Designing a nanobody against ClpS

The target is the ATP-dependent Clp protease adapter protein ClpS, from Mycobacteriales: MGLCNTNLTLSAAQATPEAVEYTEILEAEDRPWVTVVWDDPVNLMHYVTYIFQKLFGYSKAKATELMLQVHNEGKAVVSSGSRDKMEHDVRRLHAAGLWATMQRDD

The starting nanobody, numbered sequentially rather than by an antibody scheme, is: QVQLQESGGGLVQAGGSLRLSCTTSGRTFSLAVMSWFRQAPGEEREFVGAINLRGDPTYYADSVKGRFTISRDNAKNTFYLQMNSLKTEDTAVYYCAAAKEFLSIREEFFDYWGQGTQVTVSS

In silico complex, binder last:
């Protein structure tokens, strides 16, 4: 049985009916990083939504969904990518007054 | 250049409360974050919570949210971890840690560490 997941064959797009599409690169030690935004009682909800749109190019609907996740669940993943890109995203969020951290996407 | 010292650990019954202190000294003006970690016997060290030194917002691991509160007293150069509704699974050595840039909640991103204080929660 697949040591990494329920099925051993991987893809960039999870096929629902049974097709498994390989992602471009799967490296055991090179998992992507994510940036997590944490709930912060000093920031207004519409401001958080605005920052998500401005920094990450999200639609208003998606930015609102992430903002509500931060508000209701305490945190949300707002971007993913290389370590360097996530360091940049964390610093941009801090400059905008939001609380954010980065971590490996384990 | 930055020294951290925890105090206030001890034995407490489940459901009880305890307040830990982390006294700071040295070149603390460059710090961006103070965090609490804990390590139970046989476990990896885990993040408990942090306070951003710009404006003092706080956040917490899911396992302690609603029960633990971080605060600071700048006049005493001291940070606090108020622990309420303690459970036996909160038994651990508690560490305060600090970093000059808060990029992650992972322990390897923290530059300065205290020696730890034992908290034991009995049933």

Every structure and binding outcome here comes from prediction, and none has been measured.

P57S+Y59L in the binder's CDR2 loop is expected to raise affinity for ClpS. Proline has no steady contact with the target, whereas serine rests against target W99. Leucine keeps the tyrosine's contact with W99 and also reaches target W38. Fuller coverage of these tryptophans may explain the gain, though neither mutation can be credited alone. Elsewhere, binder F102 gains a backbone hydrogen bond to target H94, and binder S104 stops packing against target M102. This design becomes the current lead.

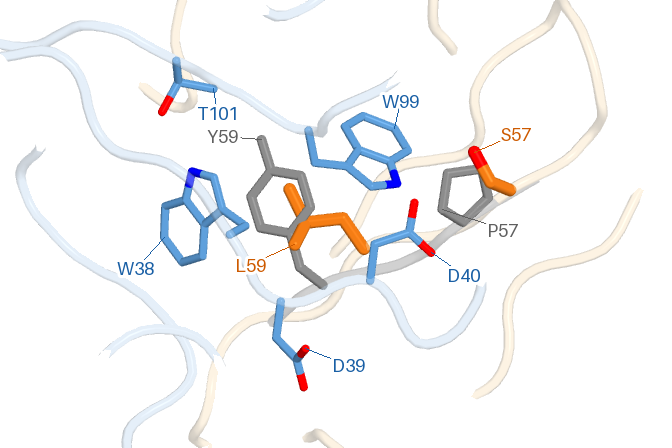
P57S+Y59L beside target W38, D40 and W99, with old side chains in gray, new ones in orange and target residues in blue. In every panel, a dashed line is a polar contact in that particular model; the discussion ignores those that don't recur across predictions.

With F102Y in CDR3, the binder is predicted to hold ClpS far less avidly. The phenylalanine lies against target W99 and T101, but with tyrosine no reliable bound arrangement emerges. The only addition is a hydroxyl, which suggests that this spot lacks room for it or a partner to satisfy it. F102 stays.

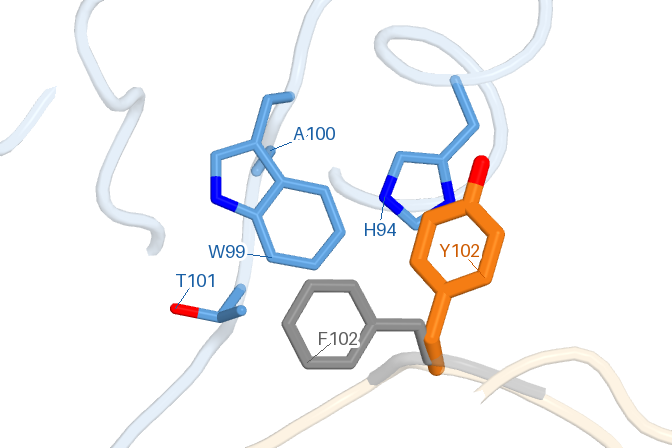
F102Y with target H94, W99 and T101.

L59Y+F109Y, placed in the current lead, seems unfavorable to predicted binding and is dropped. Binder position 59 touches target W38 and W99 with either side chain. In CDR3, position 109 trades packing against target W33 and R83 for hydrogen bonds to target R83 and E87. Binder I105 also loses target W38, although other contacts form. The new polar bonds may not repay the lost packing, but the effects of the two mutations cannot be separated.

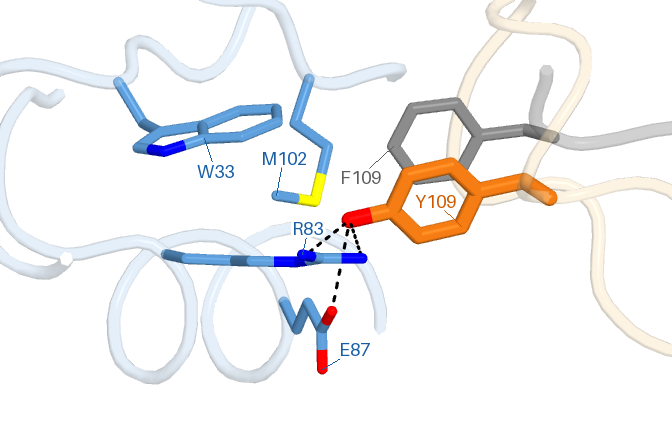
F109Y with target W33, R83 and E87.

Introduced into CDR2, N52D is a predicted setback, so the lead is unchanged. Asparagine and aspartate both sit against target W99, while binder F102 loses its backbone bond to target H94. The side chains are nearly the same shape, so the negative charge is the likely problem: a carboxylate is costly to pull out of water and lay against an aromatic ring.

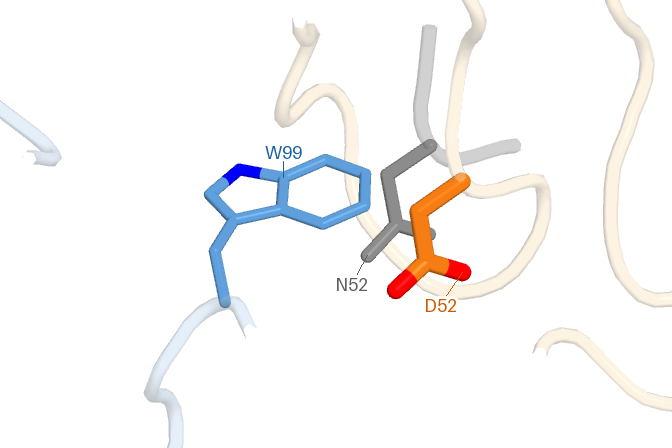
N52D beside target W99.

F102W in the binder's CDR3 is expected to lower affinity sharply. Where phenylalanine fits against target W99 and T101, tryptophan leaves the nanobody without a convincing placement. Like tyrosine, it is larger than phenylalanine and carries a polar group, so being aromatic is apparently not enough for this site. The mutation is discarded.

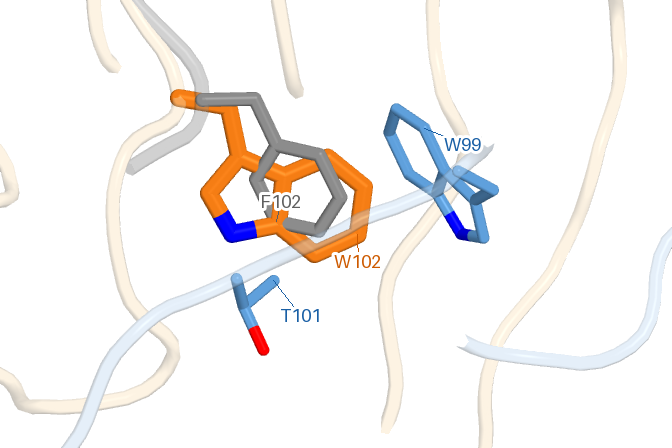
F102W with target W99 and T101.

With N52R+S57R, the binder is predicted to hold ClpS about as well as before. Both CDR2 arginines keep contact with target W99, and R57 adds a salt bridge to target D40 and packing against target V42. The backbone bond from binder F102 to target H94 is lost. The cost of immobilizing long, charged side chains may offset the added contacts. The pair is not carried forward.

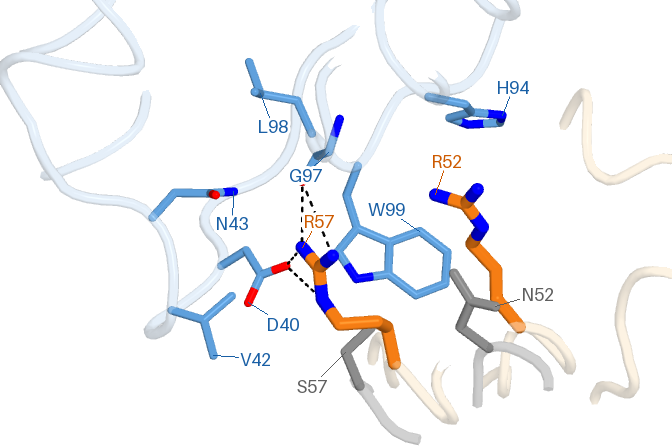
N52R+S57R with target D40, V42 and W99.

R106M, placed in the lead's CDR3, appears favorable to modelled binding. The arginine only grazes target D106, whereas methionine settles against target W33, Q103 and R104. A flexible, nonpolar side chain can mold itself to a tryptophan ring and the carbon stems of polar residues, and removing a positive charge near target R104 may also help. Binder S104 regains its packing against target M102, while binder F102 loses its bond to target H94. This becomes the current lead.

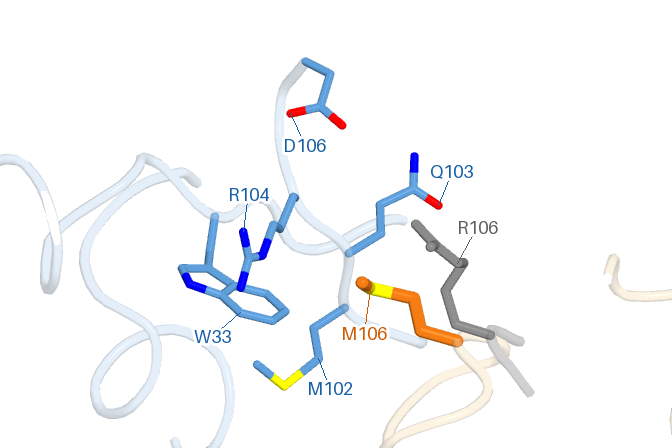
R106M with target W33, Q103, R104 and D106.

Introduced into CDR2, N52V is a predicted improvement and is kept. In the current lead the asparagine only brushes target W99, while valine packs against it. A compact hydrocarbon probably suits that ring better than an amide does. The contacts shift further afield too: binder S57 gains a hydrogen bond to target W99, binder framework residue D62 forms a salt bridge with target K75, and binder L59 lets go of W99.

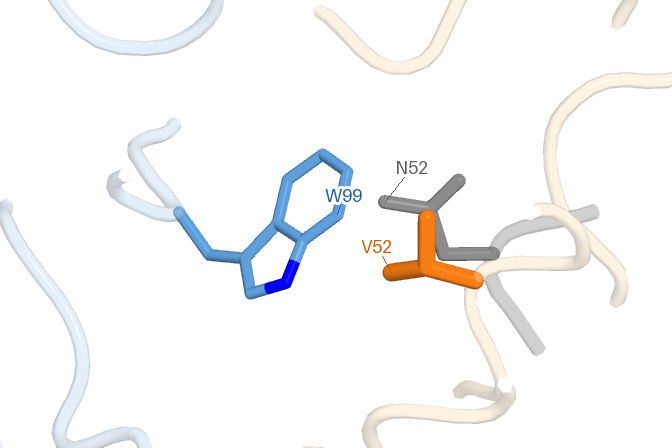
N52V beside target W99.

S104I in CDR3 is expected to cut affinity drastically. The binder's serine hydrogen-bonds to the backbone of target M102 and nestles against that residue. Isoleucine has no hydroxyl to make the bond and brings a bulky branched chain. Either difference could explain why no dependable complex is predicted. The lead keeps S104.

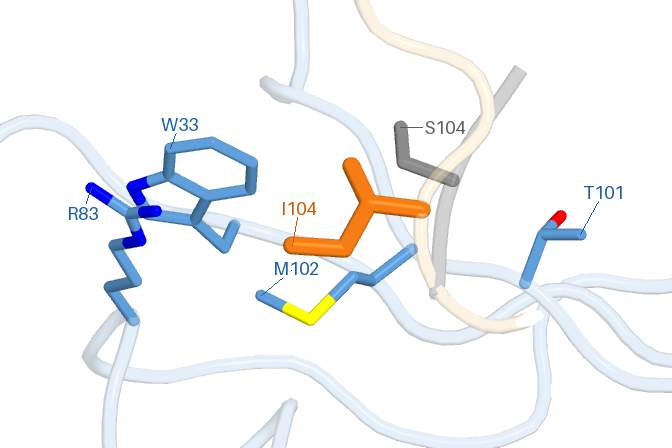
S104I with target W33, R83, T101 and M102.

With F109R in CDR3, the binder is predicted to grip ClpS much more weakly. The phenylalanine ring lies against target W33, R83 and M102, and the arginine version has no trustworthy fit. It probably gives up that hydrophobic packing while bringing a positive charge close to target R83. F109 is retained.

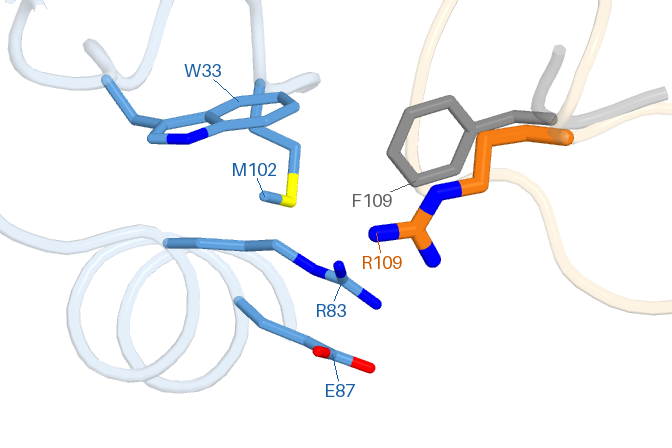
F109R with target W33, R83, E87 and M102.

It seems that L103T, in the lead's CDR3, is unfavorable to computed binding. Both residues make a main-chain hydrogen bond with the backbone of target M102, but only leucine reaches V90 and R91 on a target helix. The shorter, more polar threonine likely leaves that surface uncovered, and a new contact between binder I105 and target Q103 does not make up the difference. The design is set aside.

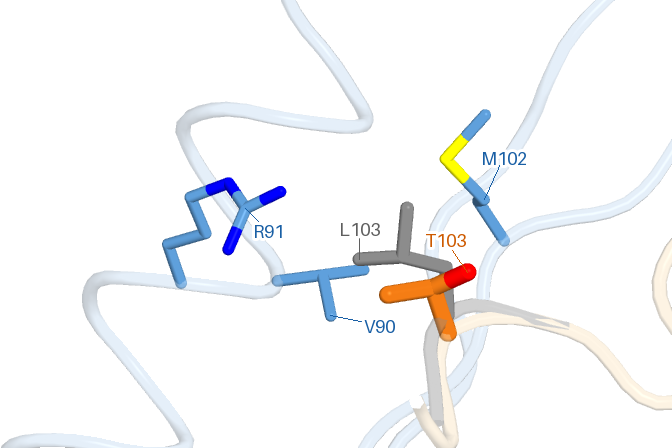
L103T with target V90, R91 and M102.

Introduced at the same binder position, L103Y is a step back for predicted binding. Tyrosine keeps the backbone bond with target M102 and the packing against target V90 and R91, and it adds a hydrogen bond to R91. However, binder E101 loses its salt bridge to that same arginine. The larger side chain may be gaining one interaction at the expense of a more valuable one. L103 stays.

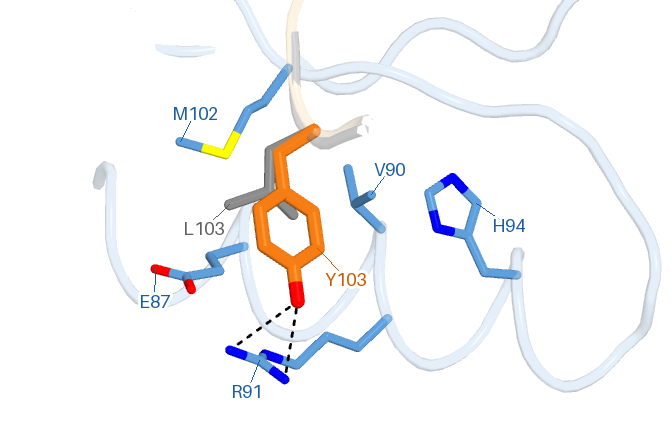
L103Y with target E87, V90, R91 and M102.

S104V in the binder is expected to lower affinity greatly, and it is not kept. Serine's hydrogen bond to the backbone of target M102 is beyond valine's chemistry, and the modelled nanobody finds no assured position. Valine is smaller than isoleucine yet fares similarly, which points to the missing hydroxyl or to the branching that both have next to the backbone.

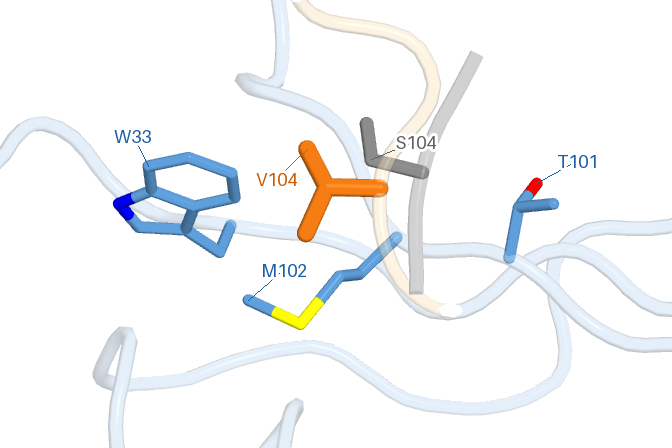
S104V with target W33, T101 and M102.

With S104Y, the binder is predicted to bind far less avidly. Serine's close fit to target M102 again gives way to an uncertain complex. Tyrosine does have a hydroxyl, but at the far end of a large ring, presumably too distant to reach the same backbone partner. Taken with isoleucine and valine, this suggests that the position needs a small side chain, probably one that can hydrogen-bond at short range. The lead is unchanged.

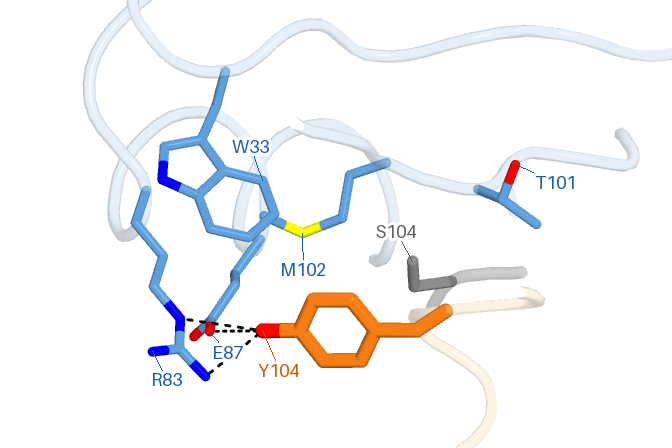
S104Y with target W33, R83, E87 and M102.

F102L, placed in the lead's CDR3, looks favorable to predicted binding. By this stage the phenylalanine packs only against target T101, and leucine does the same, while binder S57 loses its packing against target W99. The contacts do not explain the gain. A tight site that prefers a smaller nonpolar residue would fit both this result and those for tyrosine and tryptophan. This design takes over as the current lead.

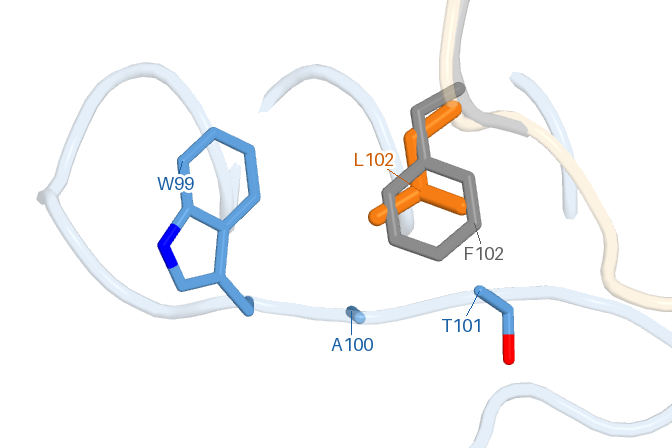
F102L with target W99, A100 and T101.

Introduced into CDR2, V52L is a setback for modelled binding. Leucine touches target W99 as valine does, but binder S57 loses a hydrogen bond to target D40, and binder F109 loses contact with target M102. The longer side chain may nudge the nanobody enough to loosen other parts of the interface. V52 remains.

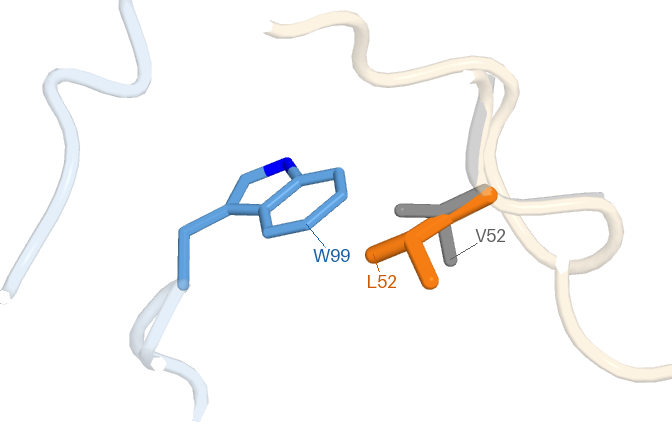
V52L beside target W99.

L103N in CDR3 is expected to reduce affinity severely and is dropped. In the current lead, leucine rests against target E87 and pairs its backbone with that of target M102. With asparagine, no credible binding mode appears. The two side chains are similar in size, so losing nonpolar character is the likely cause, in line with the milder loss for threonine.

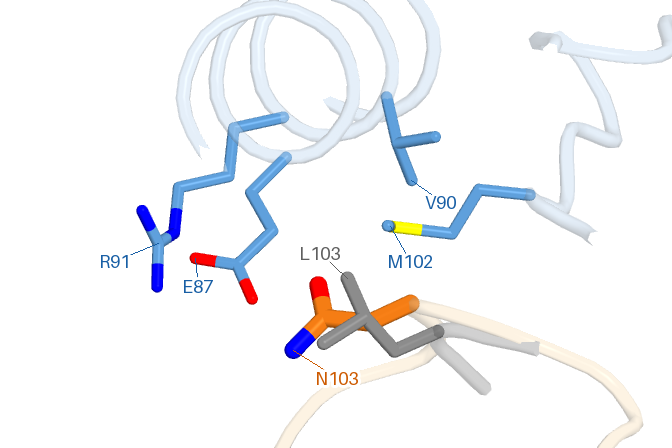
L103N with target E87, V90, R91 and M102.

With M106R, which restores the starting residue, the binder is predicted to hold ClpS far less tightly. Methionine's packing against target W33, Q103 and R104 shrinks to a glancing touch on R104. This supports the idea that the patch prefers an uncharged, hydrophobic partner, and the lead keeps M106.

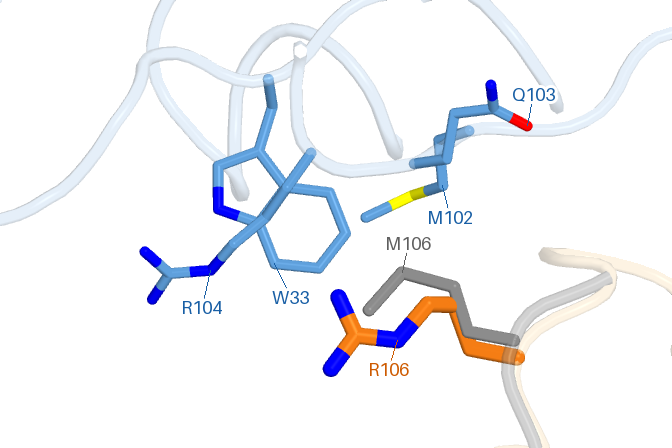
M106R with target W33, Q103 and R104.

The best design overall carries N52V+P57S+Y59L+F102L+R106M. Its interface is modelled with confidence, and it is predicted to bind far better than the starting nanobody. Its sequence is: QVQLQESGGGLVQAGGSLRLSCTTSGRTFSLAVMSWFRQAPGEEREFVGAIVLRGDSTLYADSVKGRFTISRDNAKNTFYLQMNSLKTEDTAVYYCAAAKELLSIMEEFFDYWGQGTQVTVSS

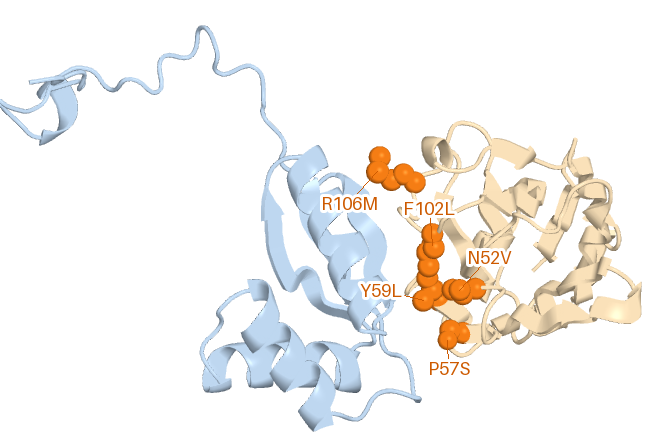
The final complex, with ClpS in pale blue, the nanobody in pale orange and the side chains that differ from the start as orange spheres.

The predictions favor a binder whose CDR3 fits closely along the target strand around M102. Binder L103 pairs with that backbone and lays a nonpolar side chain against the neighboring helix, while the small S104 supplies a hydrogen bond. Around them, the preferred side chains are hydrophobic: leucine at binder position 102 against target T101, methionine at 106 against target W33, Q103 and R104, and phenylalanine at 109 against target W33, R83 and M102. Binder I105 adds packing, and binder E101 and D62 form salt bridges to target R91 and K75, though none of these was itself varied.

In CDR2, the predictions favor a compact valine at 52 against target W99. They also favor serine at 57 and leucine at 59, which arrive as a pair and end up hydrogen-bonding to target D40 and W99 and covering target W38, respectively.

The changes most strongly disfavored in the binder are larger rings at 102, asparagine at 103, branched or bulky residues at 104, and arginine at 106 or 109. Aspartate or leucine at 52 and threonine or tyrosine at 103 carry smaller predicted costs. Extra hydrogen bonds and salt bridges do not reliably raise predicted affinity here, whereas every improved design introduces a nonpolar side chain of modest size.